Tuning an antibody Fv against a Bacillaceae helix-turn-helix protein

The surface covered by this Fv took in a helix with charged side chains around a tryptophan, a glycine-containing loop, an acidic helical turn and neighbouring strands. It belonged to a helix-turn-helix domain-containing protein from Bacillaceae. All structures and outcomes here were computed, and none was tested experimentally.

Target: MKHQIEEFELESRIGEWLEKSGYRKDYVAKRLGVGIRQLNKYINGDSFPSVPRLFMMAELFGCTADDLYRKKAPKP

Starting Fv: VH: EVQLQESGPSLVKPSQTLSLTCSVTGDSVTRGEWNWIRKFPGNKLEYMGYIIGKGNTYYNPSLESRISITRDTSKNQYYLQLNSVTTEDTATYFCARLRMSTDEFYWGQGTTLTVSS VL: QAVVTQESALTTSPGETVTLTCRSSTGAVTTSNYANWVQEKPDHLFTGLIGGTSYRVPGVPARFSGSLIGDKAALTITGAQTEDEAIYFCALRYKITWVFGGGTKLTVL

Backbone model:
């Protein structure tokens, strides 16, 4: 029997790390090479950063890449 | 696996400053959120605050005028300082690592500190 | 200031299912409170069981599960064992801080 690959639903923690870091949004957006609108989409979970940008955020905030997302239970 | 160990005095006099050390192995204090939590007699737990790997801190407002959390990345340690203690600060103090991907705490063994004249 | 409330004590028997609850004074507990469950055994041995409402910490026995039931967070022990006798604390996240409940002493007879 073939198993379907379950996709994790992810909750963005990027907004929390932005708050913890004390950095301004425009500074972080500039460091990532994106606009503030795109950074807001990462914060709200409306889109995901590329893998390189994910690691750039982790280094900038002083956390690990997986600290930036919380795993939620997969949908049934 | 991350391990945390508290150390410091077991007795402090009222009005003095409580100072505790959390020694970390298996992970680096330069990354993530590093917490202090205390347990009073009678099973009451209080979240005291954190330091993140870049050095930014959060302090519980009930303690904000008295608490300081710092770190020494070369020793892989972080510290708790609580000023102007009273007997009401007698508690078991825990350092704890929050892994934010799962919101789990990894707890130290705890160290009991008594404030007594 | 939020208050987190737990049963003060519960008694169960080996093999039975028991559920501990965790209530917030501010309203229904949601996944945004990232309910956390911690076991305390003698000599202040704190072991994390559940994070983020339902995520079982690696190495924690499968009989422990976390969920939301009604307006509360819940820790369920399916098939309790004598070694599960302990004090169980929940913590709820409010923005960037945590508030702990008063703990439930679980007796397994």
């Amino acid at each position: 029997m073939k198993h379907q690959i379950e996709e994790f639903e992810l909750e963005s923690r990027i907004g929390e790390w932005l708050e913890k870091s004390g950095y301004r949004k425009d500074y972080v957006a500039k460091r990532l090479g994106v606009g503030i609108r795109q950074l807001n989409k990462y914060i709200n979970g409306d889109s995901f950063p590329s893998v390189p940008r994910l690691f750039m955020m982790a280094e900038l905030f002083g956390c690990t890449a997986d600290d930036l997302y919380r795993k939620k239970a997969p949908k049934p | 696996e991350v391990q945390l160990q508290e150390s410091g005095p077991s007795l402090v006099k009222p009005s003095q400053t409580l100072s505790l050390t959390c020694s970390v192995t298996g992970d680096s204090v330069t990354r993530g959120e590093w917490n202090w939590i205390r347990k009073f007699p009678g099973n009451k737990l209080e979240y005291m605050g954190y330091i993140i790997g870049k050095g930014n801190t959060y302090y519980n407002p009930s303690l904000e005028s008295r608490i300081s959390i710092t770190r020494d990345t070369s020793k892989n340690q972080y510290y708790l300082q609580l000023n102007s203690v009273t007997t009401e600060d007698t508690a078991t103090y825990f350092c704890a690592r929050l892994r934010m991907s799962t919101d789990e705490f990894y707890w130290g063994q705890g160290t009991t500190l008594t404030v007594s004249s | 200031q939020a208050v987190v409330t737990q049963e003060s004590a519960l008694t169960t028997s080996p093999g039975e299912t028991v559920t501990l609850t965790c209530r917030s004074s501010t309203g229904a507990v949601t996944t945004s409170n990232y309910a956390n469950w911690v076991q305390e055994k003698p000599d202040h041995l704190f072991t994390g069981l559940i994070g983020g409402t339902s995520y079982r910490v690696p190495g924690v026995p499968a009989r422990f599960s976390g969920s939301l039931i009604g307006d509360k967070a819940a820790l369920t022990i399916t098939g309790a064992q004598t070694e599960d006798e302990a004090i169980y604390f929940c913590a709820l996240r409010y923005k960037i801080t945590w508030v702990f409940g008063g703990g439930t002493k679980l007796t397994v007879l």

Numbering runs sequentially along each chain. Binder residues are marked VH or VL, and each design was compared with the current lead, initially the starting Fv.

The first design, VH G32W in CDR-H1, was predicted to impair binding. Tryptophan kept glycine's backbone hydrogen bond to target G62 and added contact with target C63 and T64, so the contacts did not explain the setback.

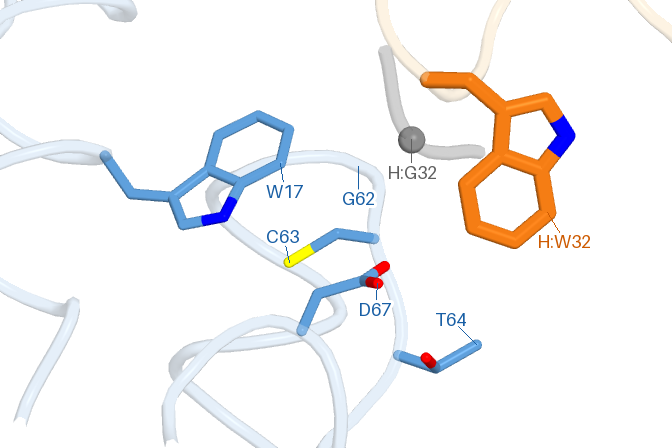
VH G32W near target G62, C63 and T64, with the old side chain gray, the new one orange and target residues blue. Only one of the repeated predictions is pictured each time, with dashes for its possible hydrogen bonds; the discussion ignores those that don't recur across predictions.

With VH S101K in CDR-H3 and VL T53W in CDR-L2, predicted binding was weaker. Serine had rested against target D66 and made a backbone hydrogen bond to target K71, whereas lysine only grazed target R70. The tryptophan reached target P76, but VL G52 lost its hydrogen bond to target R70. The lost bonds may have outweighed the new contact, though neither change was isolated.

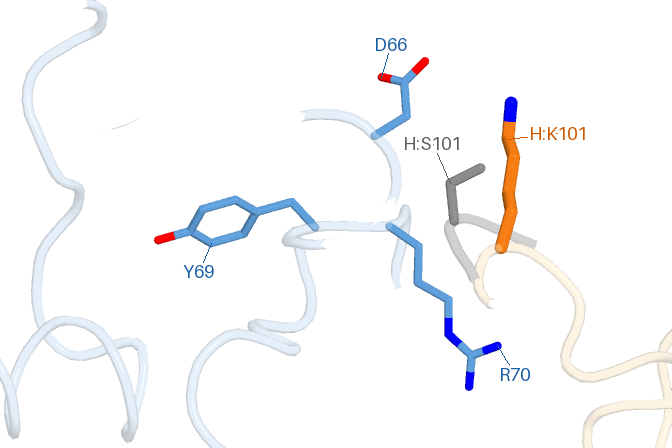
VH S101K beside target D66, Y69 and R70.

VL R93K in CDR-L3 was predicted to improve binding. Lysine preserved the salt bridge to target E16 and remained near positively charged target R13, now with target K20 close as well. Its smaller charged group may have fitted better, although the contacts showed no clear gain. This became the current lead.

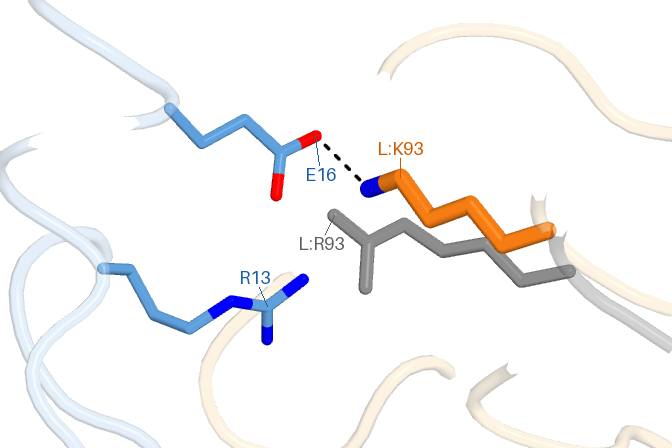
VL R93K beside target R13 and E16.

Combining VH S101V and VH D103N in CDR-H3 was predicted to be very damaging. No reliable bound arrangement emerged, so the new contacts were unknown. Aspartate had formed salt bridges with target R13 and R70, which neutral asparagine cannot do, but valine could also have disturbed serine's fit against target D66 and K71.

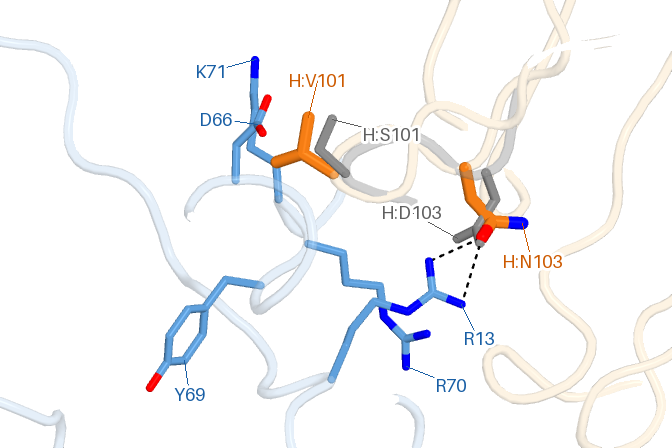
VH S101V and VH D103N with target R13, D66, R70 and K71.

After VH R97E, also in CDR-H3, predicted binding was greatly reduced. Arginine had only brushed target D67, and glutamate made no consistent contact. Reversing the charge near an acidic patch was a plausible cause, as was unsettling the base of the loop.

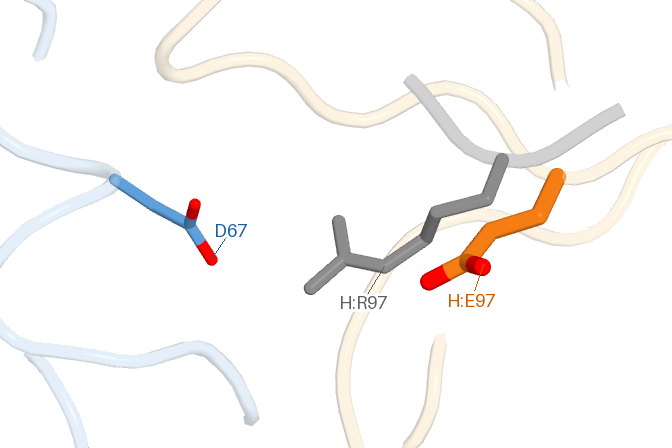
VH R97E near target D67.

Pairing VH G32I in CDR-H1 with VL Y34R in CDR-L1 was predicted to impair binding. Isoleucine kept the backbone bond to target G62 and touched target C63. Tyrosine had hydrogen-bonded to target E11 and R13 while lying against both and R70. Arginine formed a salt bridge with target E11, but brought positive charge close to both target arginines, and the bond from VH S101 to target K71 disappeared. Either change could have contributed.

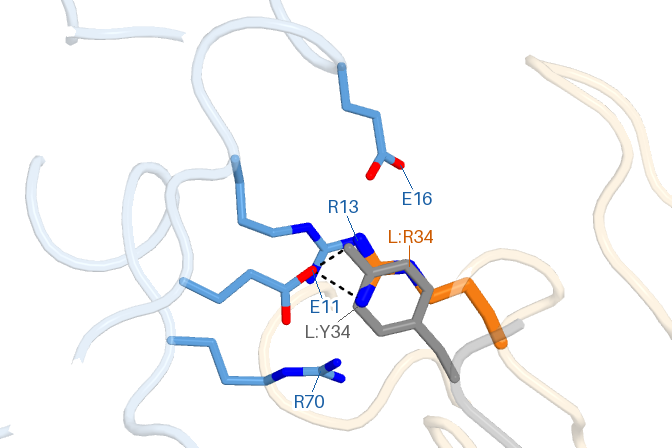
VL Y34R among target E11, R13 and R70.

For VH Y50N in CDR-H2, predicted binding was reduced. Tyrosine had lain against target K20, which the shorter asparagine scarcely reached. An aromatic ring probably offered a better surface for that long lysine side chain.

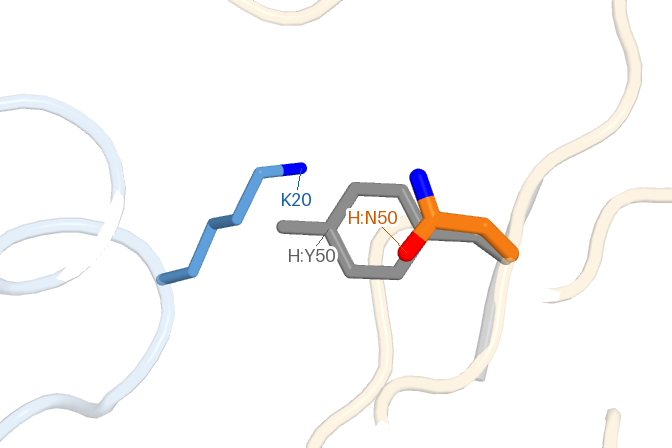
VH Y50N beside target K20.

VH I52E in CDR-H2, together with VL K95S in CDR-L3, gave much weaker predicted binding. Isoleucine had nestled against target W17 and K20, and glutamate retained only W17. Serine lost lysine's faint contact with target E16, while VH K54 gained a hydrogen bond to the backbone of target E59. Placing a charge against tryptophan may have been costly, but so may removing a positive charge near target E16.

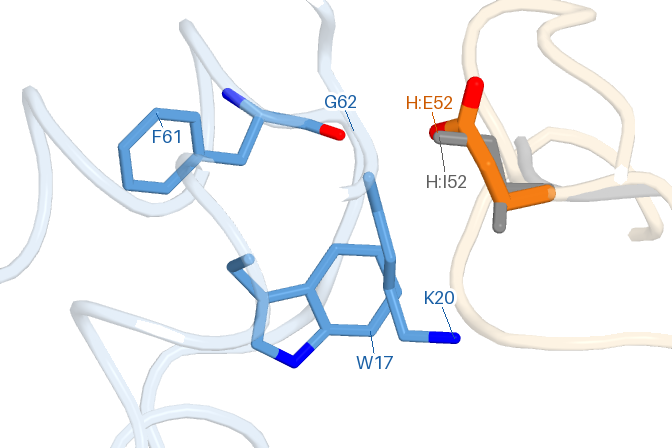
VH I52E with target W17, K20, F61 and G62.

VL G52Y in CDR-L2 was predicted to impair binding severely. Glycine's backbone hydrogen bond to target R70 gave way to a tyrosine lying against that residue and hydrogen-bonding to target E11. Those contacts looked reasonable, so the loop may have needed glycine's small size or backbone freedom.

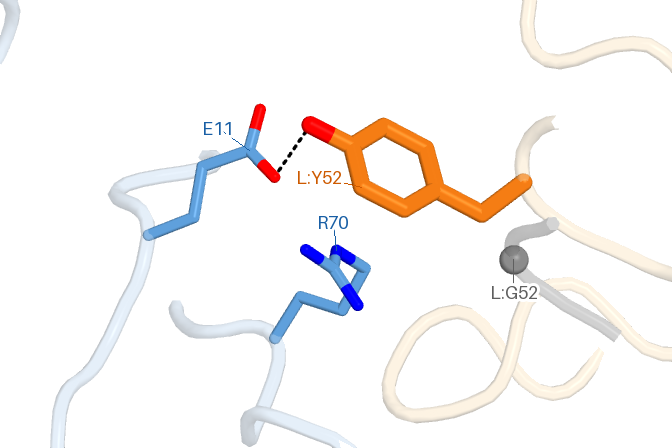
VL G52Y beside target E11 and R70.

Predicted binding was also much weaker with VL Y34F in CDR-L1 plus VL K93R in CDR-L3. Phenylalanine stayed against target R13 and R70 but, lacking a hydroxyl, lost the hydrogen bonds to target E11 and R13. Arginine kept the salt bridge to target E16, yet undid an earlier favorable change. That reversal probably explained part of the drop, and the missing hydroxyl may have added to it.

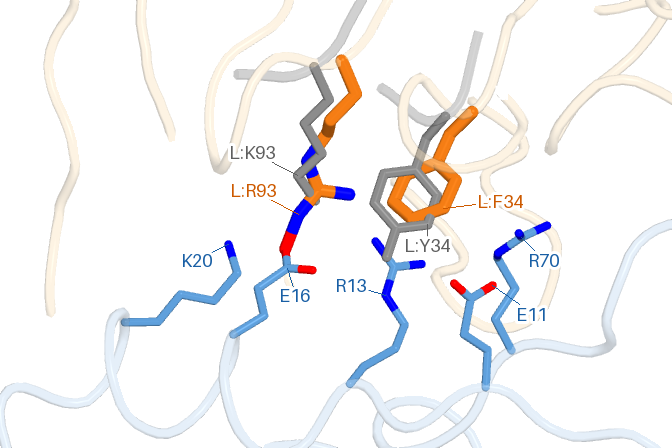
VL Y34F and VL K93R with target E11, R13, E16, K20 and R70.

VH G32T in CDR-H1 was predicted to be damaging. The backbone bond to target G62 survived, as it had with tryptophan and isoleucine. The contacts again offered no explanation, but the pattern suggested a loop shape best suited to glycine.

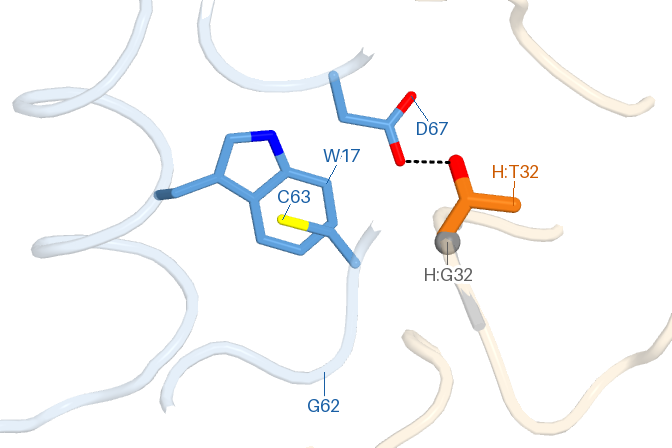
VH G32T near target G62 and C63.

With VH K54I in CDR-H2, predicted binding was stronger. Lysine had touched target F61 and G62, while isoleucine settled against target S21, Y23 and F61. Neighbouring VH G53 gained a backbone hydrogen bond to target G62, and VL Y55 met target K71. A branched hydrophobic side chain likely suited this aromatic patch better than a charged one. The design became the current lead.

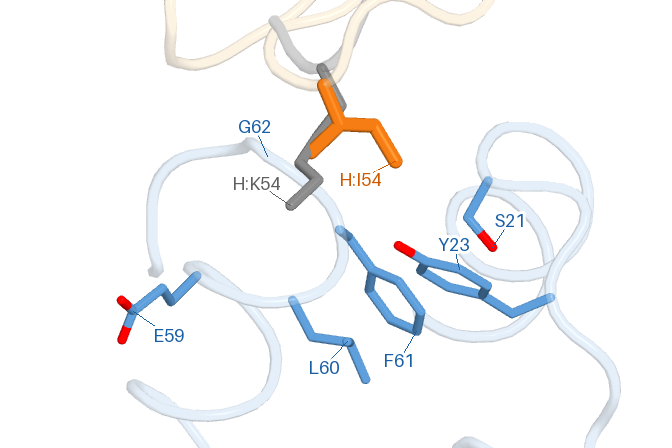
VH K54I among target S21, Y23, F61 and G62.

Changing CDR-L2 through VL G52N and VL Y55V reduced predicted binding. Asparagine hydrogen-bonded to target R70, which glycine had only grazed in this lead, but valine lost tyrosine's contact with target K71. Further away, VH G53 lost its bond to target G62, and VH R97 and M100 lost their polar links to target D67. The pair may have shifted the whole Fv.

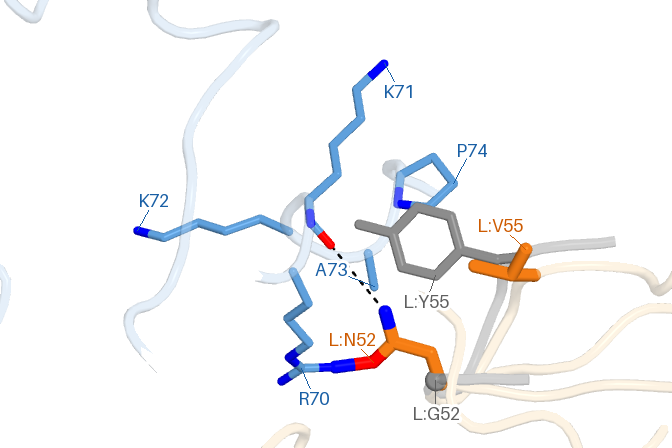
VL G52N and VL Y55V near target R70 and K71.

VH M100F in CDR-H3 with VL I96P in CDR-L3 was predicted to be advantageous. Like methionine, phenylalanine made backbone hydrogen bonds to target R13 and D67 and fitted against target R13, E16, W17 and D67. It gave up target K20, which gained a hydrogen bond from VH Y50. Proline dropped isoleucine's marginal contacts with target E16, E19 and K20, while VL K95 settled against target E16 and VH I54 left target Y23. Better filling by the ring or a stiffer CDR-L3 could have helped, and both changes entered the current lead.

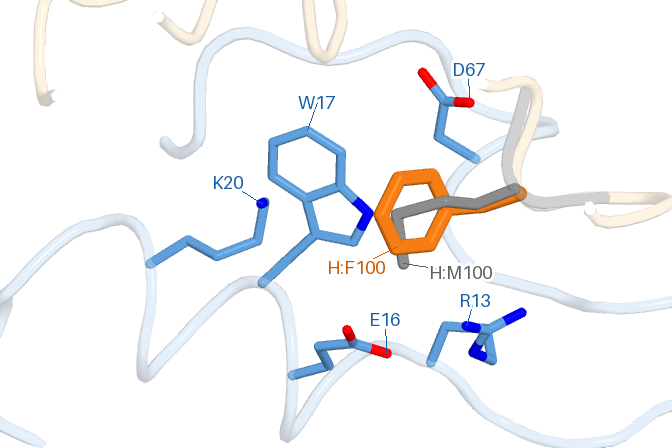
VH M100F among target R13, E16, W17, K20 and D67.

Following VH F100I in CDR-H3, predicted binding was greatly reduced. Isoleucine kept target R13 and W17 but lost E16 and D67, including the backbone bond to the latter. VH Y50 let go of target K20 and VH G53 lost its bond to target G62, although VH I54 regained target Y23. Since methionine and phenylalanine had both spanned this site, reach and shape seemed to matter beyond hydrophobicity.

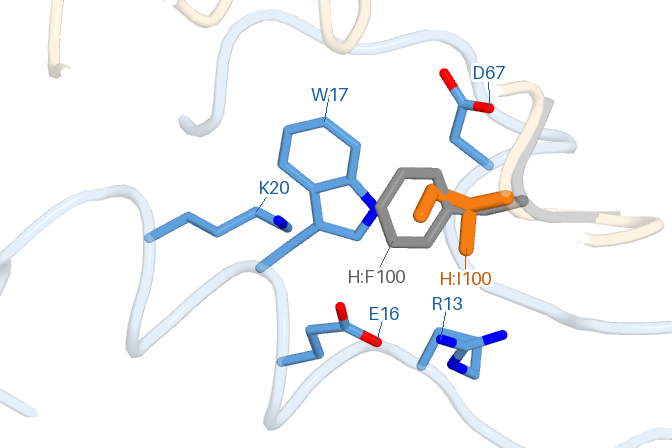
VH F100I among target R13, E16, W17, K20 and D67.

The best design overall carried VH K54I, VH M100F, VL R93K and VL I96P. Its predicted binding was much stronger than that of the starting Fv, and its interface was modelled with confidence.

Final Fv: VH: EVQLQESGPSLVKPSQTLSLTCSVTGDSVTRGEWNWIRKFPGNKLEYMGYIIGIGNTYYNPSLESRISITRDTSKNQYYLQLNSVTTEDTATYFCARLRFSTDEFYWGQGTTLTVSS VL: QAVVTQESALTTSPGETVTLTCRSSTGAVTTSNYANWVQEKPDHLFTGLIGGTSYRVPGVPARFSGSLIGDKAALTITGAQTEDEAIYFCALKYKPTWVFGGGTKLTVL

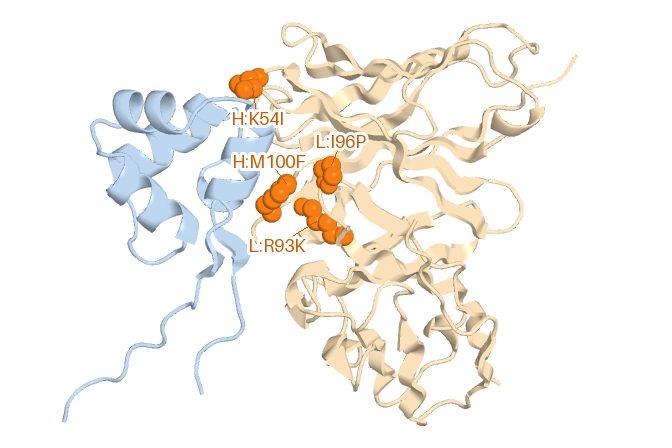
The final complex, with the target pale blue, the binder pale orange and side chains differing from the start as orange spheres.

For this target, the predictions favored hydrophobic contact at the centre: phenylalanine at VH 100 reaching across target R13, E16, W17 and D67, tyrosine at VH 50 against target K20, and isoleucine at VH 54 against target F61. Around that, they favored matched charges, with VH R97 facing target D67 and VL K93 facing target E16. Evidence from paired changes, and so less certain, supported keeping VH I52 against target W17, VH S101 beside target D66 and K71, VH D103 between target R13 and R70, and VL Y34 hydrogen-bonded to target E11. The changes to avoid were a short side chain at VH 50, isoleucine at VH 100, negative charge at VH 97, and replacing the glycines at VH 32 and VL 52, even when a larger residue added contacts.